# Editing a minibinder against a DUF1876 domain-containing protein

Target, a DUF1876 domain-containing protein: MIATEEWSVTIYIDEREDRTHAEARLHRQHQPEVRANGLARRNPQDSNVPRIGAELAASRALSQLAHQLLDDSIADVEQATGEPAYFHG

Starting binder: DEEDELEELASKLLKMAIIYIYMLIDYVMALRTGKLSPETERAYYRAENEYEEVEEELERRGLYDYESPQ

Predicted complex (target, then binder):
């Protein structure tokens, strides 16, 4: 049987009158939890549509989680190889 | 209708963020196994670019969550 890994992401959303905060948590087997945050503040001139704040904050938390995961993975590869992991556009 | 456009952009941003992290996971797994292909790399960069395009549109419209003024 091939061993499988389960990864889970949980997003906690805290909505307030003028802002929404989201925290994304990545759980992986045998590795520390990664946490990232996203914030969405409503422009006072915009009508309030509560879904917009939640969707924006969650999106930004996920984007930040992706950045943290990539950074961690580059560091892991560099430690394993002893060489810099270096990317060009 | 501006509110419909905001909701569409926010929904699109969330969709792009989910695809982005999914493609990143593929990219990271390929790096760790030494099996990074051009297809995997392109999928990751495409997903990142599409996410950024939607967020730039939100910023251009001034619709949400610019940096706090100082």
């Amino acid at each position: 049987m091939i061993a499988t890994e389960e990864w889970s992401v949980t997003i906690y959303i805290d909505e307030r009158e003028d802002r929404t905060h989201a925290e994304a948590r990545l759980h992986r087997q045998h590795q520390p939890e990664v946490r990232a945050n996203g914030l969405a503040r409503r422009n006072p001139q915009d009508s309030n549509v509560p879904r917009i704040g939640a969707e924006l904050a969650a999106s930004r938390a996920l984007s930040q989680l992706a950045h943290q995961l990539l950074d961690d993975s580059i560091a892991d590869v560099e430690q394993a190889t002893g060489e810099p992991a270096y990317f060009h556009g | 209708d501006e509110e419909d456009e905001l909701e569409e952009l926010a929904s699109k941003l969330l969709k792009m963020a989910i695809i982005y992290i999914y493609m990143l996971i593929d990219y990271v797994m390929a790096l760790r196994t030494g099996k990074l292909s051009p297809e995997t790399e392109r999928a990751y960069y495409r997903a990142e670019n599409e996410y950024e395009e939607v967020e730039e549109e939100l910023e251009r419209r001034g619709l949400y969550d610019y940096e706090s003024p100082q």

Every structure and outcome here is computed by a prediction model, and no binding has been measured.

## Trial 1

Problem: How does p.Tyr64Lys, in the binder's C-terminal loop, compare with the starting design, our first reference?

Solution: It is predicted to be neutral, so the reference stays. Tyrosine lies against target Arg41, Arg42, Ile52 and Leu56, while lysine finds no lasting partner. Losing so much at no cost suggests that this ring is not an essential anchor.

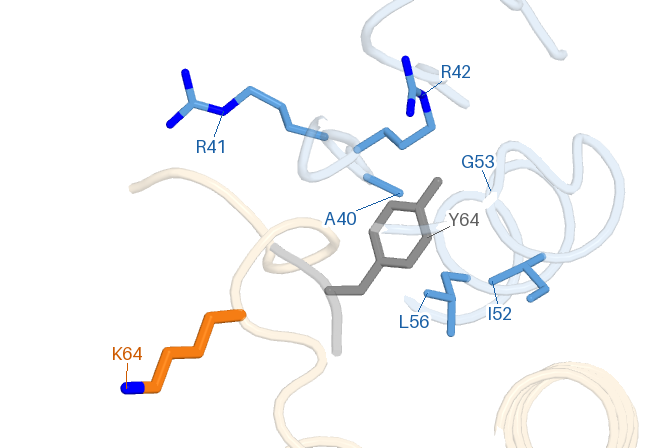
The site of p.Tyr64Lys near target Arg41, Arg42, Ile52 and Leu56, with the old side chain gray, the new one orange and target residues blue. The close-ups each come from a single predicted structure, whose polar contacts are dashed; a bond that most other predictions lack is treated as absent in the text.

## Trial 2

Problem: What does p.Ile25Met do in the binder's first helix?

Solution: The ranking hardly moves, and the edit is not kept. Both side chains rest on target Trp7, which seems content with either a branched or a flexible hydrophobic partner.

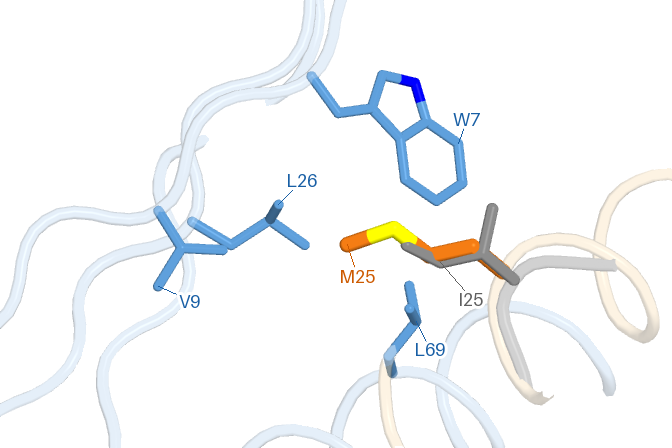
The edit p.Ile25Met with target Trp7, Val9, Leu26 and Leu69.

## Trial 3

Problem: Does it matter if p.Glu55Asp shortens an acid in the second helix?

Solution: The calculation is indifferent, leaving the reference unchanged. Aspartate preserves the salt bridge to target Arg60 despite its shorter reach. Binder Asp65 also meets Arg60, while losing its backbone hydrogen bond with target Arg41.

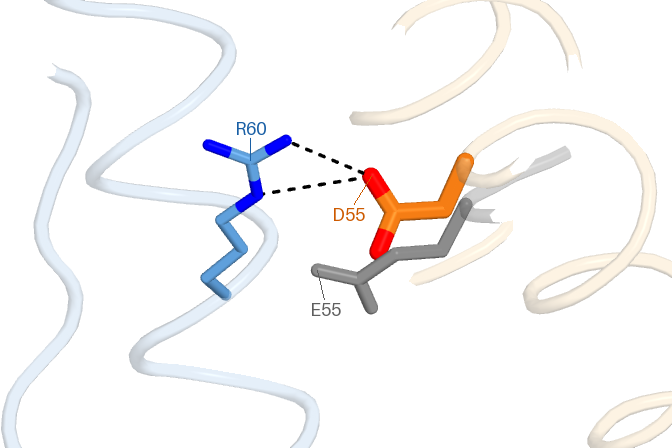
The edit p.Glu55Asp with target Arg60.

## Trial 4

Problem: How does the first helix take p.Leu13Tyr?

Solution: The design ranks worse and is set aside. Tyrosine keeps leucine's contact with target Ser59 and adds Leu56, but binder Tyr20 loses touch with target Ser63. The larger ring may shift how the helix sits, offsetting the contacts gained.

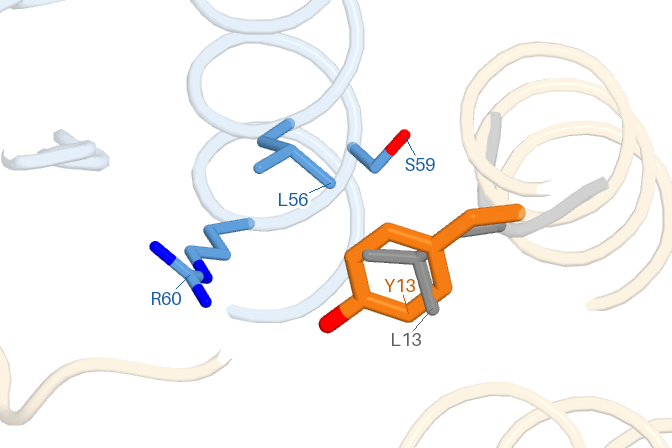
The edit p.Leu13Tyr with target Leu56, Ser59 and Arg60.

## Trial 5

Problem: What follows from p.Ala10Lys + p.Leu14Ala, a turn apart in the first helix?

Solution: The pair is predicted to be strongly deleterious and is dropped. In the reference, binder Ala10 nestles against target Ile52 and Leu56, and binder Leu14 against target Ala58. The variant cannot be placed reliably. Crowding by lysine or a gap left by alanine could be responsible; this trial cannot separate them.

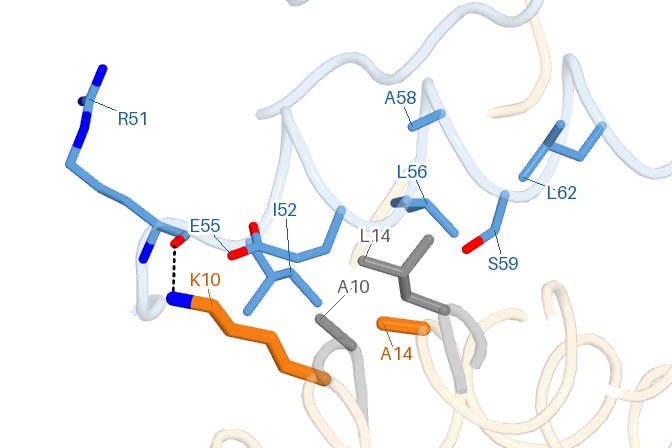
The sites of p.Ala10Lys + p.Leu14Ala with target Ile52, Leu56, Ala58 and Ser59.

## Trial 6

Problem: How does p.Val28Asn, late in the first helix, fare?

Solution: It ranks far worse, so valine stays. Asparagine replaces a packing contact on target Ser73 with a hydrogen bond, and binder Met29 comes away from target Trp7. The new bond probably cannot repay the lost nonpolar surface and the cost of stripping water from an amide.

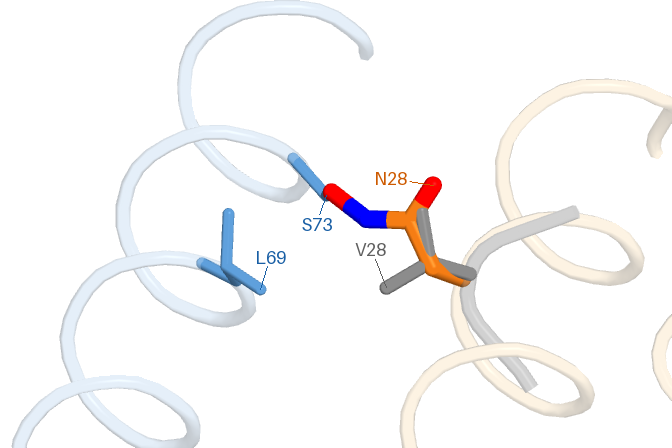
The edit p.Val28Asn with target Leu69 and Ser73.

## Trial 7

Problem: What is the effect of p.Leu14Val in the first helix?

Solution: The calculation disfavors it, and leucine remains. The backbone still hydrogen-bonds to target Ser59, but the side chain meets target Glu55 instead of Ala58. Valine's shorter reach and weaker helix preference may both count, as may a new close approach between like charges, binder Arg32 and target Arg28.

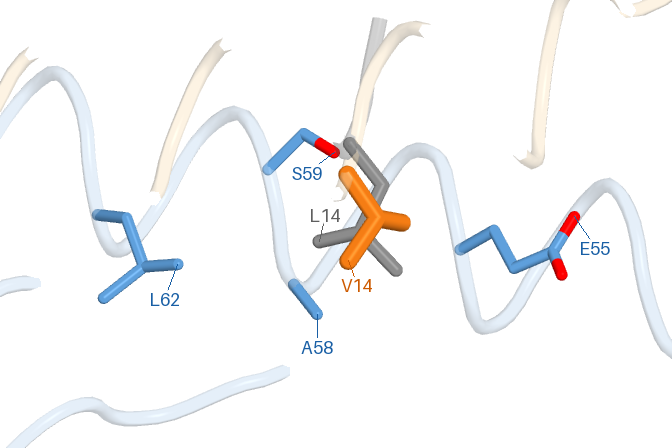
The edit p.Leu14Val with target Glu55, Ala58, Ser59 and Leu62.

## Trial 8

Problem: What happens with p.Leu13Pro in the same helix?

Solution: It is heavily disfavored and discarded. Leucine lies against target Ser59, whereas the proline variant yields no trustworthy complex. Proline lacks the amide hydrogen needed for helical hydrogen bonding, so it likely distorts the main binding helix.

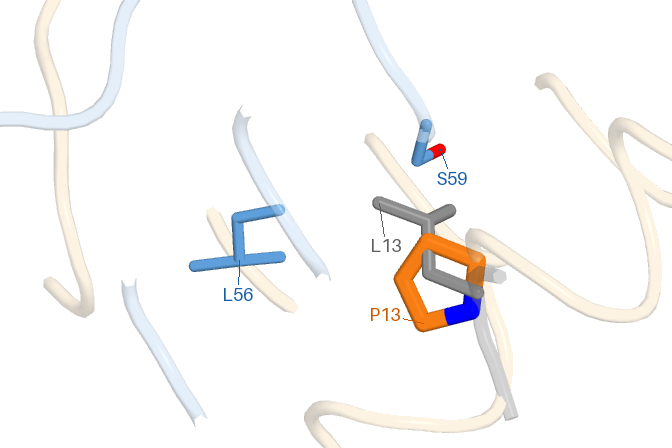
The site of p.Leu13Pro with target Leu56 and Ser59.

## Trial 9

Problem: Does p.Leu6Ile, early in the first helix, make a difference?

Solution: It ranks about level with the reference, which stands. Either isomer covers target Ile52, suggesting that exact branching matters little here.

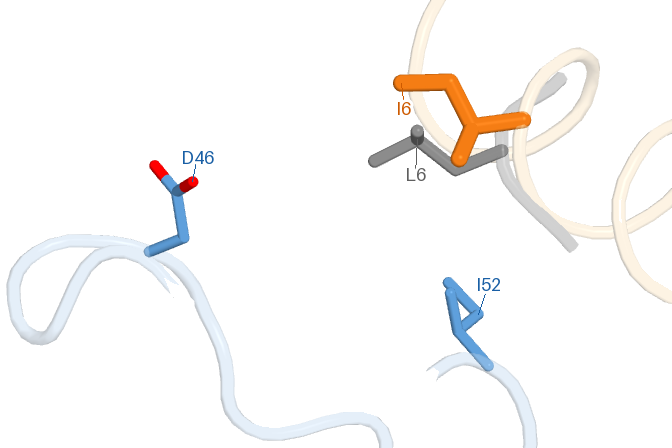
The edit p.Leu6Ile with target Asp46 and Ile52.

## Trial 10

Problem: What does p.Glu67Asp bring to the C-terminal loop?

Solution: The predicted effect is neutral, and the edit is not adopted. Glutamate only grazes target Arg41, while aspartate forms a salt bridge with it. An exposed ion pair on a presumably mobile tail may be worth little.

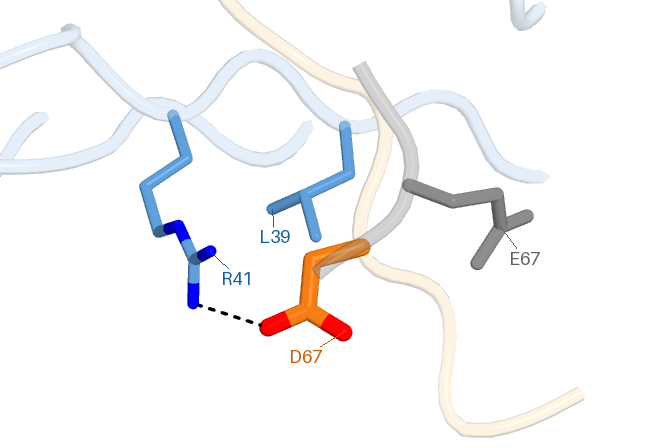
The edit p.Glu67Asp with target Leu39 and Arg41, the old binder overlaid on the new pose.

## Trial 11

Problem: How does p.Glu2Arg + p.Tyr27Phe, at opposite ends of the first helix, compare?

Solution: The pair is predicted to be beneficial and becomes the reference. Binder Glu2 has no stable partner, but arginine forms a salt bridge with target Asp46. Phenylalanine keeps tyrosine's contact with target Leu70 while shedding the polar hydroxyl. Binder Tyr64 also gains a backbone hydrogen bond to Asp46. Both edits make chemical sense, but neither can be credited alone.

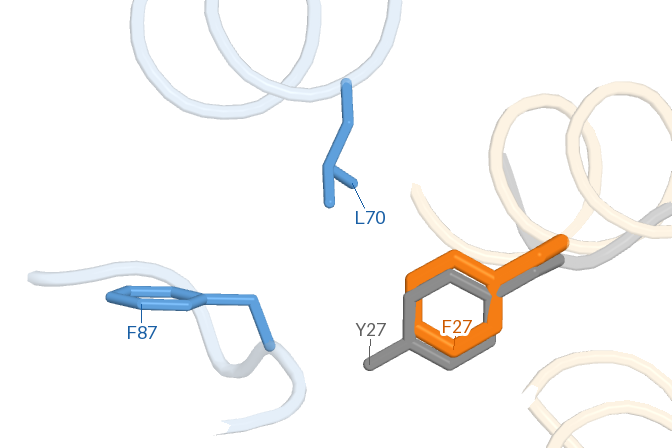
The edit p.Tyr27Phe with target Leu70 and Phe87.

## Trial 12

Problem: What does p.Met29Lys do near the end of the first helix?

Solution: It makes no appreciable difference to the ranking and is not retained. Lysine leans on target Trp7 as methionine does, plausibly using its hydrocarbon stem while its charge stays exposed to water.

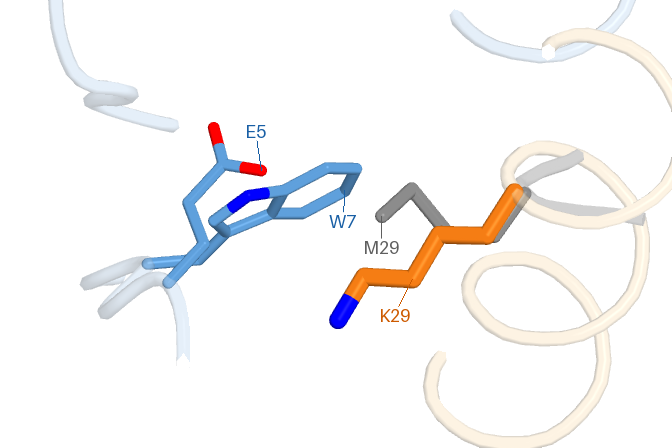
The edit p.Met29Lys with target Glu5 and Trp7.

## Trial 13

Problem: How does p.Ala10Lys fare on its own?

Solution: It ranks far below the reference and is rejected. The snug fit of alanine against target Ile52 and Leu56 gives way to an uncertain placement of the binder. A long, charged side chain apparently does not fit this hydrophobic spot, which could be enough to explain trial 5.

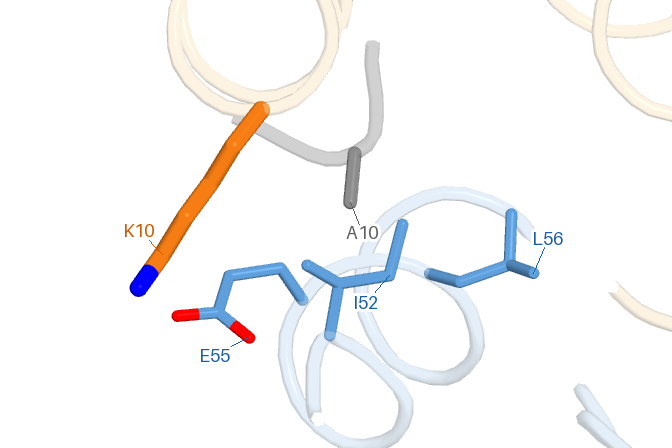
The site of p.Ala10Lys with target Ile52, Glu55 and Leu56.

## Trial 14

Problem: What comes of p.Tyr66Glu in the C-terminal loop?

Solution: The edit is predicted to be deleterious, so tyrosine stays. The ring rests against target Asn43, whereas glutamate merely brushes target Leu39. The loop seems to rearrange, perhaps because it lacks the ring's broad packing surface.

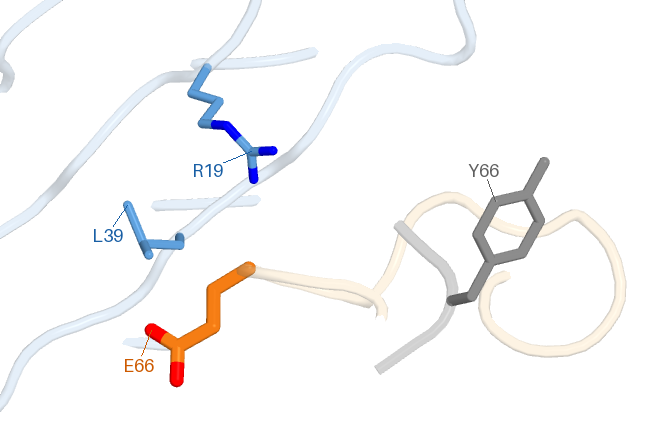
The edit p.Tyr66Glu with target Arg19 and Leu39, the old binder overlaid on the new pose.

## Trial 15

Problem: How does the first helix respond to p.Glu7Arg + p.Ala17Leu?

Solution: The calculation strongly disfavors the pair, and neither edit is kept. In the reference, binder Glu7 pairs with target Arg51 and touches Ile52, while binder Ala17 sits against target Ser59 and Leu62. The variant has no dependable docked structure. Charge repulsion, crowding by leucine or both could be the cause.

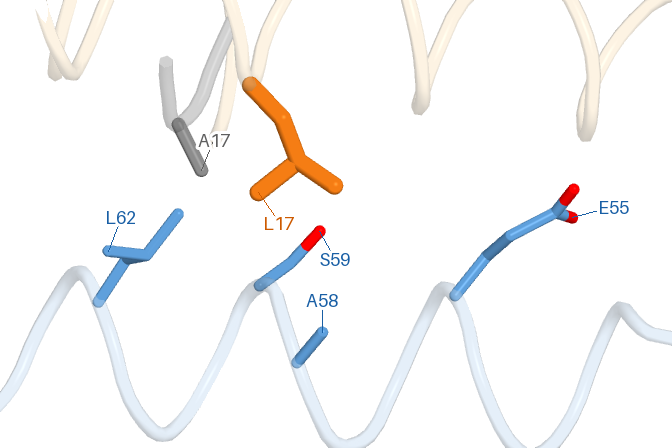
The site of p.Ala17Leu with target Glu55, Ala58, Ser59 and Leu62.

## Trial 16

Problem: What about p.Tyr44Asn + p.Tyr66Ser, in the second helix and the C-terminal loop?

Solution: This design ranks much worse and is abandoned. Binder Tyr44 skims target Leu70 and His88, and asparagine makes no persistent contact. At binder position 66, serine meets target Arg60 instead of Asn43. Losing that ring may hurt, as in trial 14, but the share of each edit is unknown.

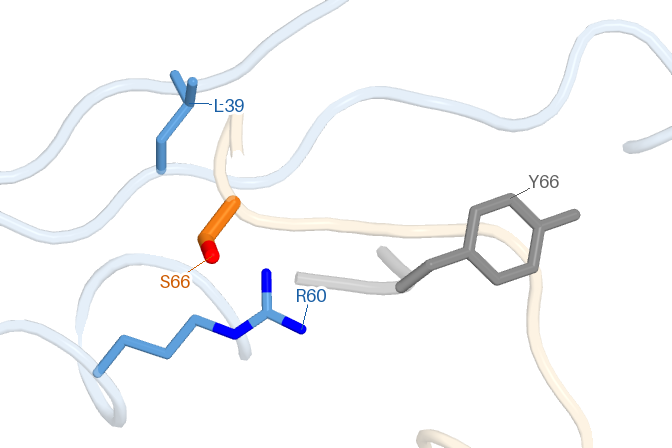
The edit p.Tyr66Ser with target Leu39 and Arg60, the old binder overlaid on the new pose.

## Trial 17

Problem: Where does p.Glu3Tyr, near the start of the first helix, leave the design?

Solution: It ranks worse, and the reference holds. Glutamate touches target Val49; tyrosine keeps that contact and adds packing and hydrogen bonds with target Asp46 and Ser47. However, binder Leu6 loses target Ile52, so the ring may make its own contacts at a neighbor's expense.

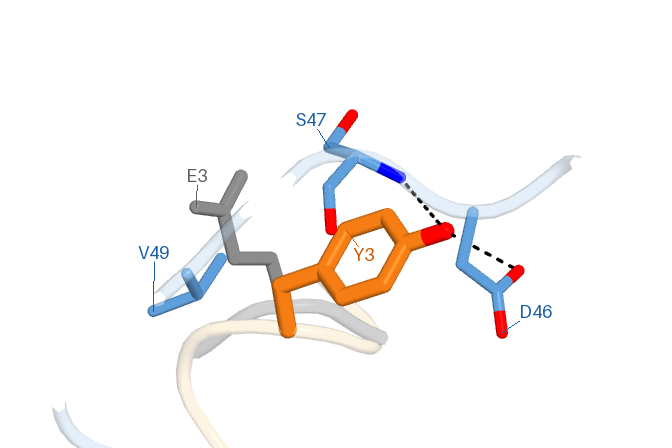
The edit p.Glu3Tyr with target Asp46, Ser47 and Val49.

## Trial 18

Problem: What results from p.Ala17Tyr + p.Leu36Glu, in the first helix and the loop after it?

Solution: A large deleterious effect is predicted, and both edits are dropped. Binder Leu36 has no regular target partner, whereas Ala17 lies close against target Ser59 and Leu62. The model cannot settle on an arrangement for the variant. With trial 15, this suggests little room at position 17, though neither trial isolates it.

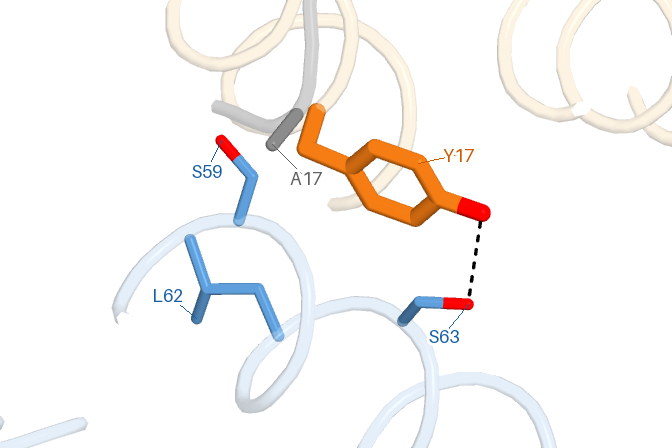
The site of p.Ala17Tyr with target Ser59, Leu62 and Ser63.

## Trial 19

Problem: What does the charge reversal p.Glu48Arg do in the second helix?

Solution: It is favored by the calculation and becomes the reference. Glutamate lightly touches target His67 and His88, and arginine just reaches target Gly89. Binder Tyr66 gains contact with target Arg60, while binder Leu6 and Tyr64 lose target Asp46. These contacts do not clearly explain the gain, though attraction to the target's C-terminal carboxylate at Gly89 is conceivable.

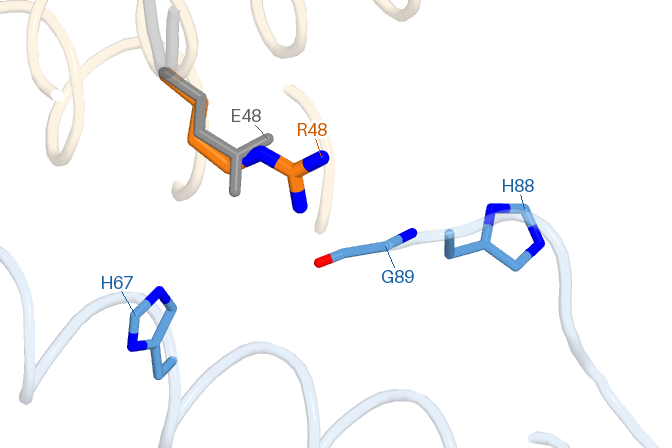
The edit p.Glu48Arg with target His67, His88 and Gly89.

## What this target wants

The best design carries p.Glu2Arg + p.Tyr27Phe + p.Glu48Arg. It ranks far better than the start, and its interface is predicted with confidence.

Final binder: DREDELEELASKLLKMAIIYIYMLIDFVMALRTGKLSPETERAYYRARNEYEEVEEELERRGLYDYESPQ

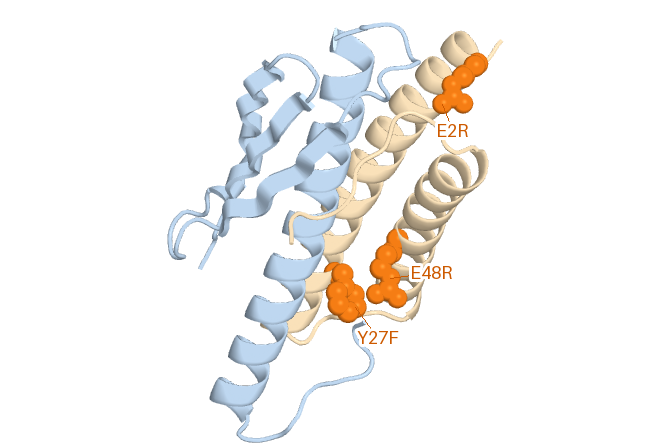
The final complex, with the target pale blue, the binder pale orange and side chains that differ from the start as orange spheres.

The predictions favor an unbroken first helix lying along the target helix from Ile52 to Ser73. They favor a small side chain at binder position 10, against target Ile52 and Leu56, and probably at 17, against target Ser59 and Leu62. Leucine suits binder positions 13 and 14, and nonpolar valine suits 28. Binder Tyr20, Ile21 and Leu24 cover the target surface around Ala66 in the model, but remain untested.

At the edges, the calculation favors binder Arg2 opposite target Asp46 together with Phe27 on target Leu70, as well as binder Arg48 and Tyr66. It accepts either tested hydrophobic residue at binder positions 6 and 25, either acid at 55 opposite target Arg60, and lysine at 29 or 64.

The predictions argue against proline or tyrosine at binder position 13, lysine at 10, valine at 14, asparagine at 28, tyrosine at 3 and glutamate at 66. They tend to reward preserving the helix's close fit over adding contacts that disturb it.